The target is cyanophycinase from the Microgenomates group.

Target sequence: MNADIIIGESSGAMIVGEFRPTYQNNKTIVTKGLGILKDTIIEAHYTQRDNHQALRDEMKMSGVEYGIGIDNNTGIIIDTKTYPKKYDVVGSGLVELIKKS

Starting nanobody, numbered sequentially along the chain: QVQLQESGGGLVQAGGSLRLSCAASGHTFSILHYGWFRQAPGKEREFVGAITVRAGITSYADSVKDRFTISRDNAKNTVYLEMNNLKPEDTAVYYCAAAGLITTEPEREEYYNYWGQGTQVTVSS

Modelled complex:
Amino acid sequence: MNADIIIGESSGAMIVGEFRPTYQNNKTIVTKGLGILKDTIIEAHYTQRDNHQALRDEMKMSGVEYGIGIDNNTGIIIDTKTYPKKYDVVGSGLVELIKKS
Amino acid sequence: QVQLQESGGGLVQAGGSLRLSCAASGHTFSILHYGWFRQAPGKEREFVGAITVRAGITSYADSVKDRFTISRDNAKNTVYLEMNNLKPEDTAVYYCAAAGLITTEPEREEYYNYWGQGTQVTVSS
Repeated sequence: MNADIIIGESSGAMIVGEFRPTYQNNKTIVTKGLGILKDTIIEAHYTQRDNHQALRDEMKMSGVEYGIGIDNNTGIIIDTKTYPKKYDVVGSGLVELIKKS
Repeated sequence: QVQLQESGGGLVQAGGSLRLSCAASGHTFSILHYGWFRQAPGKEREFVGAITVRAGITSYADSVKDRFTISRDNAKNTVYLEMNNLKPEDTAVYYCAAAGLITTEPEREEYYNYWGQGTQVTVSS
């Protein structure tokens, strides 16, 4: 609740959302995350594994409003009071924030 | 630490309708997916349908599609199976199941952590 700054990097960031994806038998499974970012699911290896559609599918499965794709070697810095309007990106890759369509 | 209790089973004539309920208690906040399964005498247990808790996404076995409807009431931690146009082949013990995950393969029993004791549905001709 009172966390002002949250830092998540690559696959380590996936547990920060309300839900998180995982794989079993080459199928996506969605489980609970830590819930630090409400209404959010986070996917890693975003560009490197072309996880763009996977993130959208995970958003549909979980029913969240927001999805975050994070590249390898990339982190997101979030002030929970301004999320999702503002966030910063650190590292070598990209972060994409998607709102449910 | 989740308990599931089915109710609403019984004897019904072919063409009739029946609504099963499954009430969850205990650590219900951990439930993300409910499934319904059934087992007829001498047969393996088979998937009937499933629903995701938050998004309400349903899926059904082909044999019951268009006749059965799954819904949930998250405030009551309860899932329902509305069965219409019942046939003798629907006769089975119906089981409610719950999982702490959401999967695109809800028919796989290994994904479900909690199971009810079952309720008998008998469809007479």

All structures and binding effects described here are computed, and none is measured.

What does the mutation G100T do in the nanobody's CDR3, where Gly100 has no assignable contacts because the starting design cannot be placed reliably on the target? It is predicted to weaken binding. The variant cannot be placed either, so contacts offer no explanation, and the starting design remains the incumbent, the best design so far.

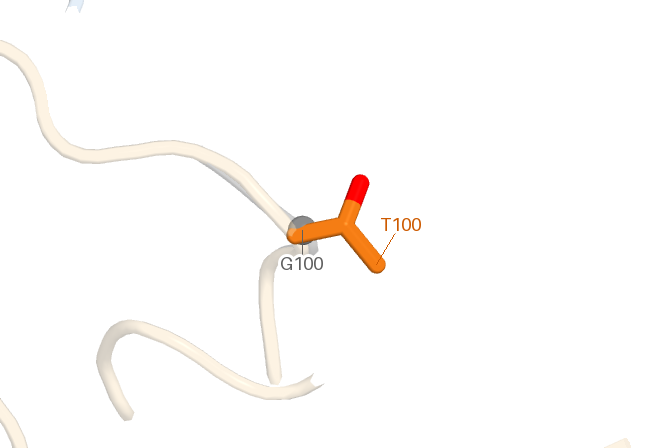
G100T, with no target residue near enough to draw; close-ups show old side chains in gray, new ones in orange and target residues in blue. Here and below, any dashes link polar atoms that lie close in one sampled model; the description keeps to bonds found in a majority of the models.

How does R54K fare in CDR2, where Arg54 likewise has no known partners? Computed binding goes up, and this variant becomes the incumbent. A defined complex emerges, with Lys54 forming salt bridges to the target's Glu18 and Asp39 and resting against Phe19, Gly63 and Val64. Lysine's slender chain and compact charged tip may suit this partly greasy, partly acidic site better than arginine's broad end.

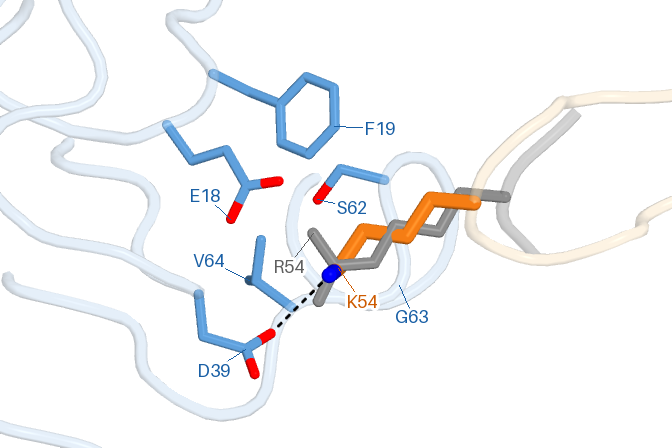
R54K with the target's Glu18, Phe19, Asp39, Gly63 and Val64.

What if K54F replaces that lysine while L101A shortens a CDR3 leucine lying against the target's Ile29? The pair is expected to hurt badly, and the pose becomes uncertain. Phenylalanine cannot form salt bridges and alanine offers little hydrophobic surface, so either could be responsible.

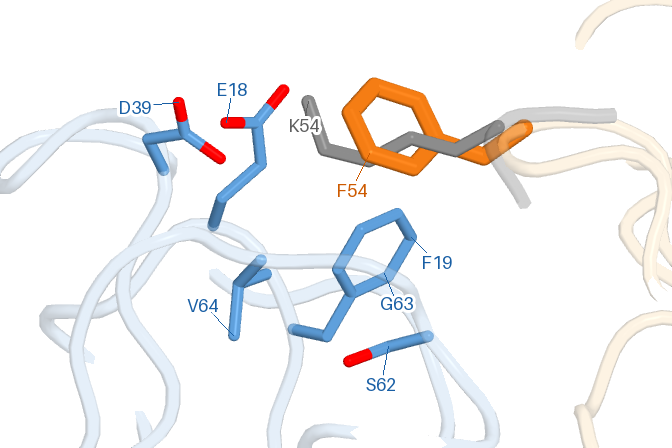
K54F beside the target's Glu18, Phe19 and Asp39.

Leu32 in CDR1 contacts the target's Phe19, Thr31 and Lys32, Ala55 in CDR2 grazes its Lys60 to Gly63 stretch, and Leu101 meets its Ile29. What follows from L32N, A55S and L101V together? Computed binding drops sharply, with no dependable pose. Polar asparagine may be a poor partner for the Phe19 ring, though the three effects cannot be separated.

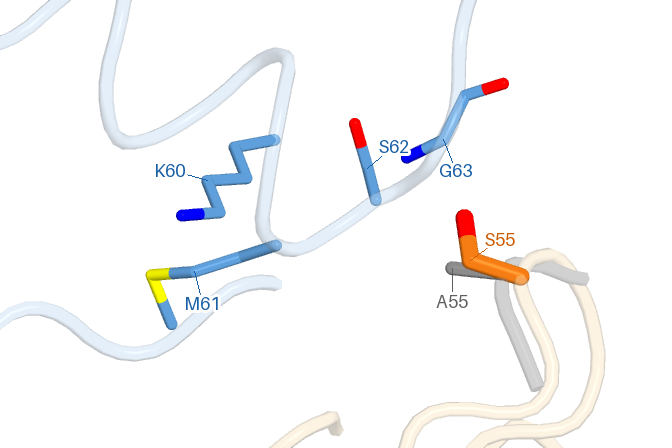
A55S, laid onto the earlier design's pose, near the target's Lys60, Met61, Ser62 and Gly63.

Consider K54I, at the salt-bridging lysine, with T104R, at a CDR3 threonine touching the target's Met61. Which way does the prediction move? It is strongly unfavorable, and the nanobody's placement is lost. Isoleucine leaves the two target acids without their partner, and a long, charged arginine may also fit poorly by Met61.

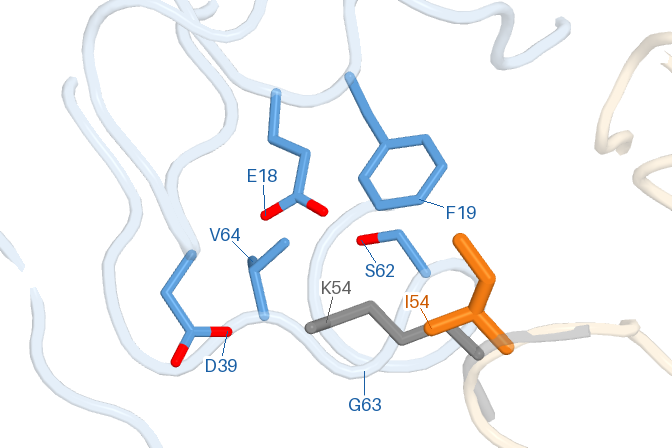
K54I with the target's Glu18, Phe19, Asp39 and Val64.

What comes of L32M and G100S, given that Leu32 lies on the target's Phe19, Thr31 and Lys32 while Gly100 only brushes Thr31? They are predicted to weaken binding greatly, leaving no trustworthy complex. Methionine is hydrophobic but may lack the branched shape the site needs, or serine may alter the CDR3 backbone.

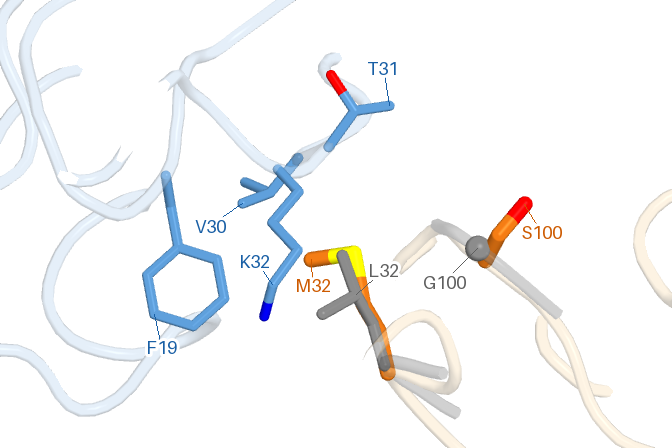
L32M and G100S near the target's Phe19, Val30, Thr31 and Lys32.

How do two aromatic mutations fare, K54W at the lysine bridging the target's Glu18 and Asp39, and L101Y at the leucine against its Ile29? They are expected to hurt severely. No clear pose survives. Removing the charge at nanobody position 54 is again a plausible cause, and both rings may add crowding.

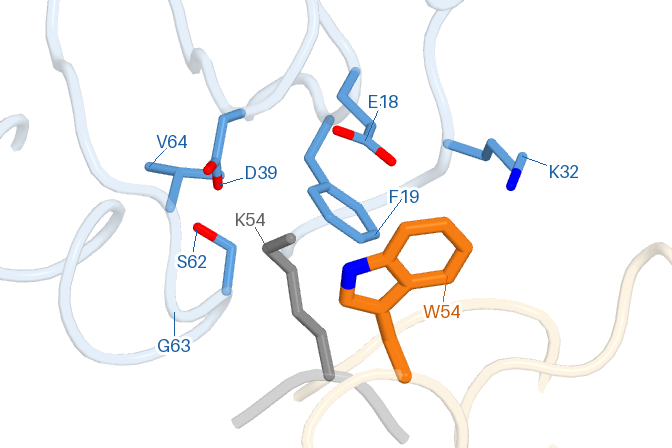
K54W among the target's Glu18, Phe19, Lys32 and Asp39.

Phe29 in CDR1 makes a backbone hydrogen bond to the target's Lys32, and Leu101 touches its Ile29. What is the effect of F29D with L101V? Computed binding rises sharply, and both mutations enter the incumbent. Asp29 keeps the hydrogen bond, while Val101 contacts Thr31 as well as Ile29. Valine may sit more snugly on this target strand, and aspartate may complement the charge of Lys32, although no salt bridge appears. Neither earns sole credit, but valine's earlier loss alongside L32N and A55S evidently did not rule it out.

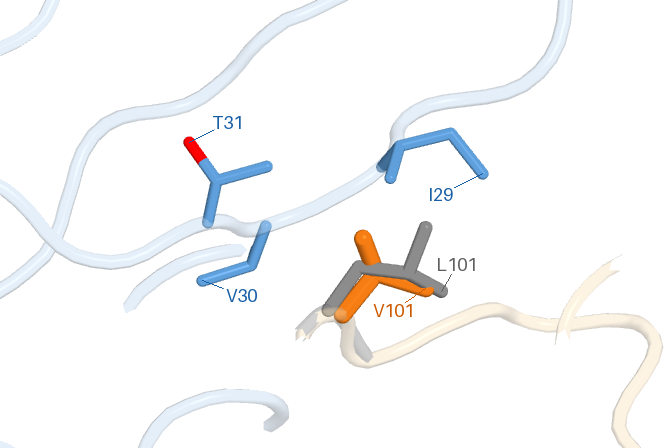
L101V against the target's Ile29, Val30 and Thr31.

Ile102 in CDR3 forms a backbone-to-backbone hydrogen bond with the target's Val30 and nestles against Val30 and Met61. What happens when I102V accompanies K54R, which restores arginine at the acidic site? These conservative mutations are computed to be highly unfavorable. Val102 keeps the hydrogen bond and Met61 but loses the packing against Val30. Arg54 keeps both salt bridges but trades Val64 for Ser62. Close fit seems to matter even when the polar bonds persist.

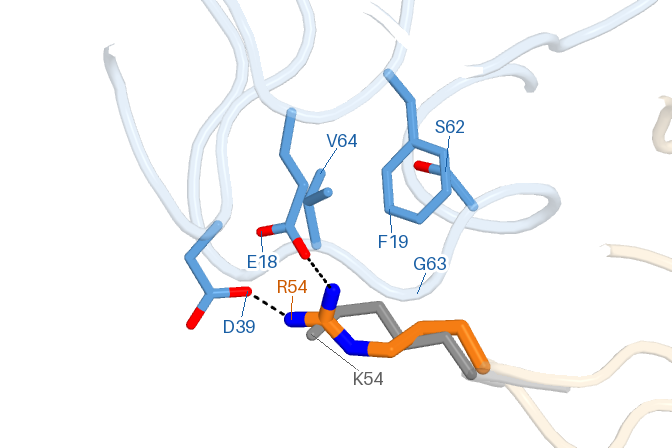
K54R with the target's Glu18, Asp39, Ser62 and Val64.

Where does D29G with T104N lead, when Asp29 bonds through its backbone to the target's Lys32 and Thr104 touches Met61? Computed binding goes down. Both contacts remain, but the nanobody's Lys54 loses touch with the target's Gly63 and Val64. A more flexible CDR1 or a reshaped side chain at position 104 may shift the whole nanobody slightly.

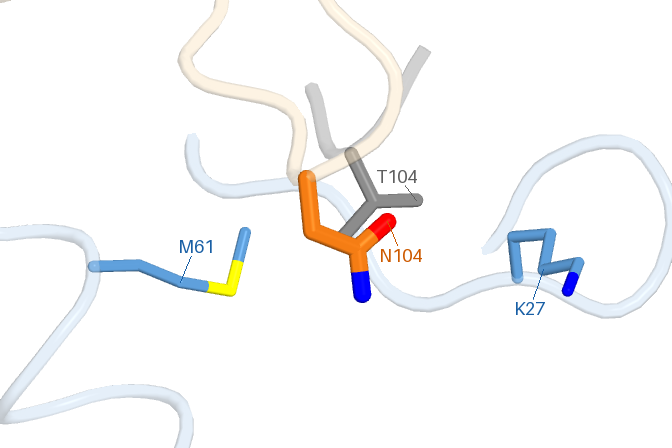
T104N near the target's Lys27 and Met61.

Glu105 in CDR3 lies against the target's Lys27. What does E105R do on its own? It is predicted to weaken binding markedly, and the complex is no longer well defined. Although the glutamate showed no salt bridge, replacing it with a positive residue beside a lysine probably turns attraction into repulsion.

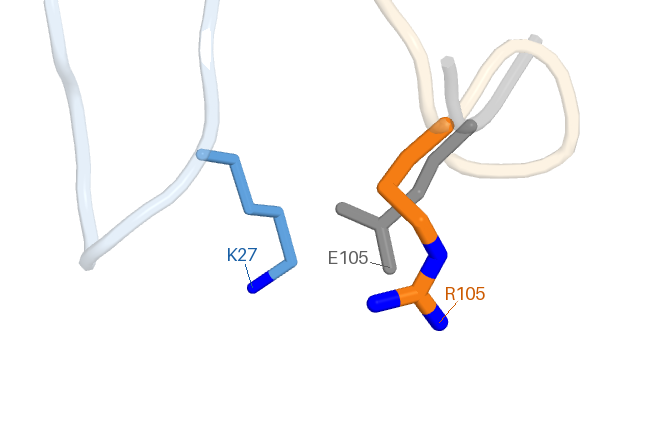
E105R beside the target's Lys27.

What about I102T, at the isoleucine on the target's Val30 and Met61, combined with Y111F, at a CDR3 tyrosine on its Ile29? The variant is expected to hurt a great deal and has no reliable placement. Threonine brings a hydroxyl into a hydrophobic contact, a likely cost, though losing the tyrosine's hydroxyl could also matter.

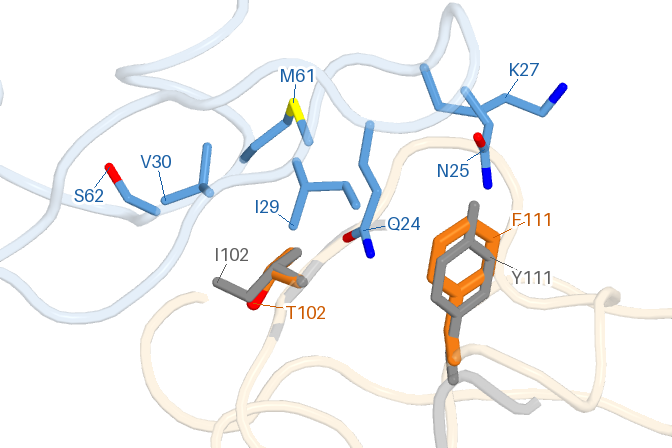
I102T and Y111F with target residues including Gln24, Ile29, Val30 and Met61.

Val101 covers the target's Ile29 and Thr31, and Thr104 meets its Met61. How do V101Y and T104D compare? Computed binding falls steeply. Tyr101 retains both partners, but Asp104 only skims Lys27 and Met61. Elsewhere, the nanobody's Lys54 loses Gly63 and Val64, and its Tyr111 loses Ile29. The larger ring may wedge the surfaces apart, or aspartate may suit the methionine poorly.

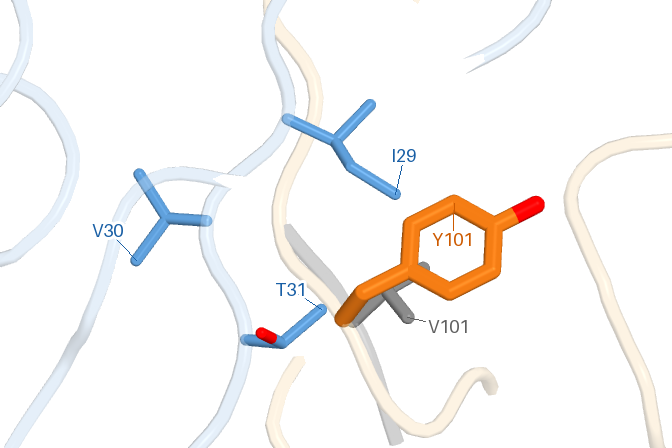
V101Y over the target's Ile29, Val30 and Thr31.

His33 in CDR1 and Glu110 in CDR3 have no lasting target contact, and Gly100 just brushes the target's Thr31. What results from H33Q, G100N and E110H? The trio is predicted to strengthen binding, and all three pass into the incumbent. Gln33 and His110 still lack steady partners and Asn100 still only brushes Thr31, so contacts do not explain the gain.

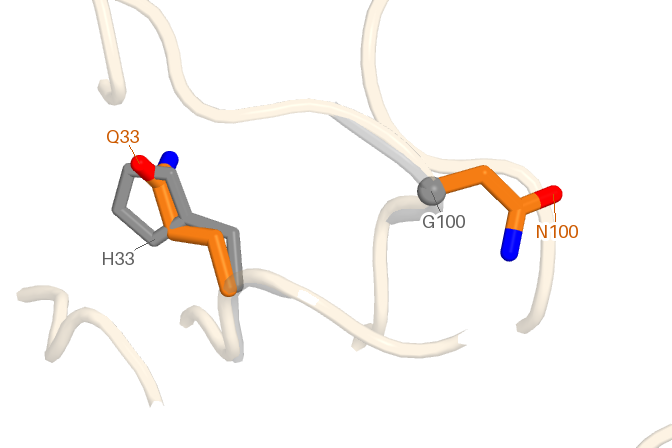
G100N and H33Q, with no target residue close enough to draw.

Ala55 sits at the edge of the target's Lys60 to Gly63 stretch, and Ile102 holds its Val30 and Met61. What do A55K and I102S bring? They are computed to be very unfavorable, with the pose left in doubt. Serine gives up most of isoleucine's hydrophobic surface, and the new lysine may be crowded or repelled near the target's Lys60.

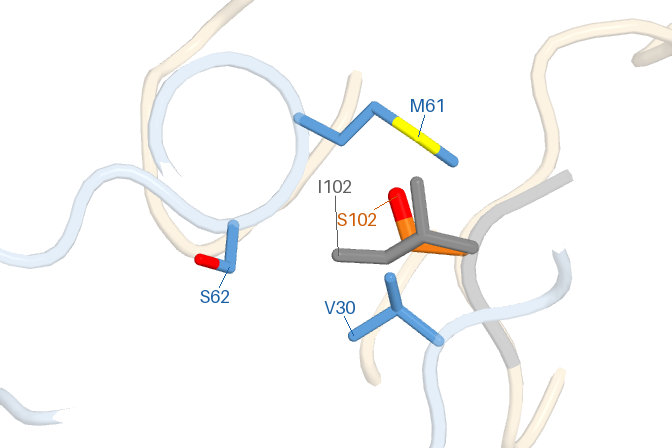
I102S, laid onto the earlier design's pose, near the target's Val30, Met61 and Ser62.

What if D29F and K54R restore two starting residues, at the hydrogen bond to the target's Lys32 and at the acidic site, while T104G removes the side chain on its Met61? Computed binding goes far down. The hydrogen bond and salt bridges persist, but Arg54 packs only against Phe19, and Gly104 makes just glancing contact with Thr28 and Met61. Thinner packing probably contributes, and losing Asp29 may too.

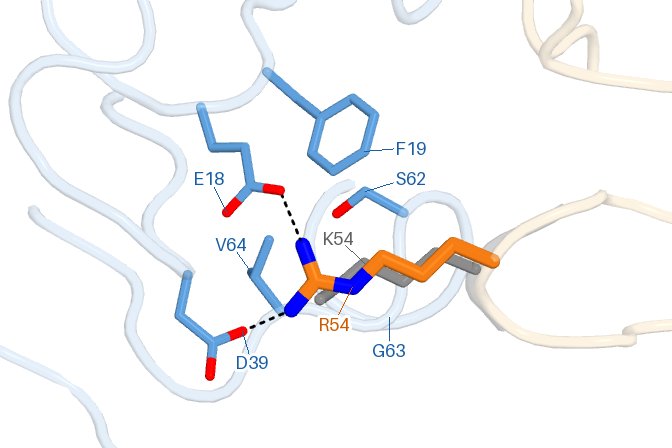
K54R alongside the target's Glu18, Phe19, Asp39 and Val64.

How does the nanobody respond to T104H and Y111Q, where threonine touches the target's Met61 and tyrosine its Ile29? The mutations are expected to hurt. His104 keeps Met61, but Gln111 leaves Ile29 and only grazes Gln24. The nanobody's Thr103 gains contact with Ile29, which apparently does not make up for the lost ring or any cost of the histidine.

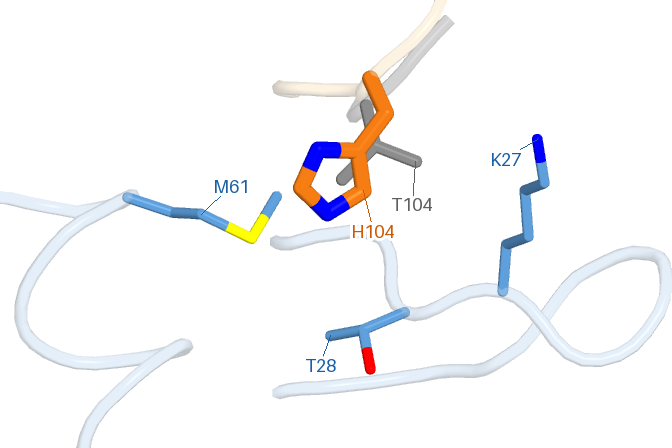
T104H near the target's Lys27, Thr28 and Met61.

Thr52 in CDR2 scarcely reaches the target's Met61. What difference does T52M make? Computed binding is essentially unchanged, and the incumbent stays. Met52 does pack against Met61, but the cost of ordering a long, flexible side chain may cancel the benefit.

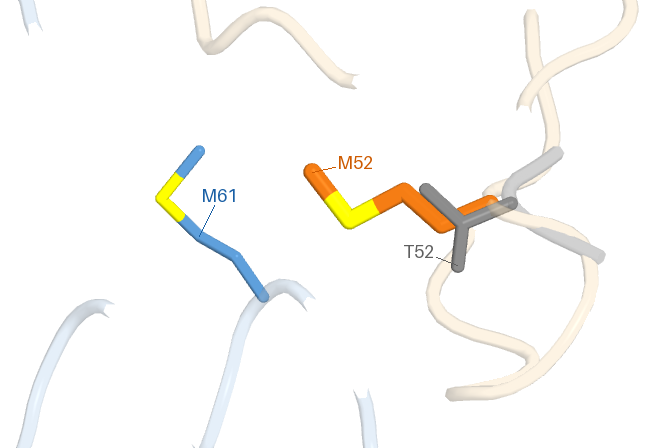
T52M next to the target's Met61.

And what does L32Y alone do at the leucine resting on the target's Phe19, Thr31 and Lys32? It is predicted to weaken binding substantially. Tyr32 keeps all three partners, but the nanobody's Asp29 loses its backbone hydrogen bond to Lys32. The larger ring probably pushes CDR1 out of position.

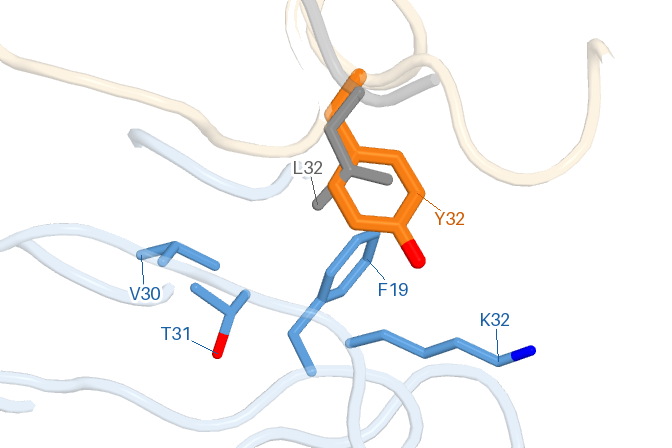
L32Y against the target's Phe19, Thr31 and Lys32.

The best design overall carries F29D, H33Q, R54K, G100N, L101V and E110H. Its predicted binding is far better than the starting design's, though its modelled interface is only moderately certain.

Final sequence: QVQLQESGGGLVQAGGSLRLSCAASGHTDSILQYGWFRQAPGKEREFVGAITVKAGITSYADSVKDRFTISRDNAKNTVYLEMNNLKPEDTAVYYCAAANVITTEPEREHYYNYWGQGTQVTVSS

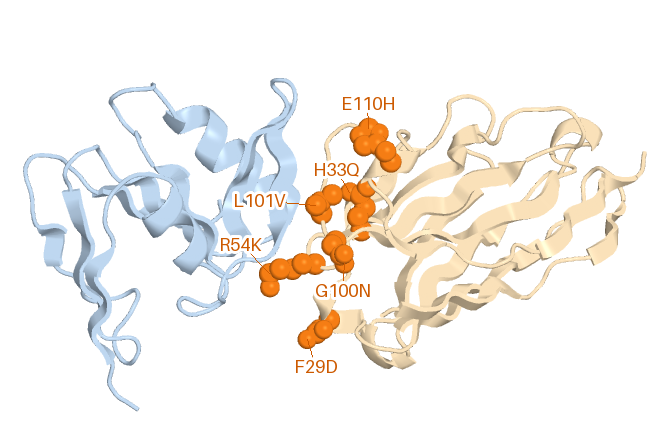
The whole final complex, with the target pale blue, the nanobody pale orange and side chains that differ from the start as orange spheres.

Against this target, the predictions favor lysine at nanobody position 54, pairing with the target's Glu18 and Asp39 while fitting against Phe19, Gly63 and Val64. They also favor close hydrophobic packing along the target strand from Ile29 to Lys32. The nanobody supplies this through Leu32 on Phe19, Thr31 and Lys32, Val101 on Ile29 and Thr31, Tyr111 on Ile29, and Ile102 on Val30 and nearby Met61. Backbone hydrogen bonds from Ile102 to the target's Val30 and from Asp29 to its Lys32 help hold the loops in place. Around these, the favored design keeps the small Thr104 on the target's Met61, the acidic Glu105 by Lys27 and Ile57 against Lys60.

The clearest things to avoid, each tested alone, are arginine at nanobody position 105, tyrosine at 32 and arginine in place of lysine at 54. Uncharged residues at 54, smaller or polar ones at 102, tyrosine at 101 and replacements for Thr104 also look unfavorable in the predictions, though they were tested only alongside other mutations.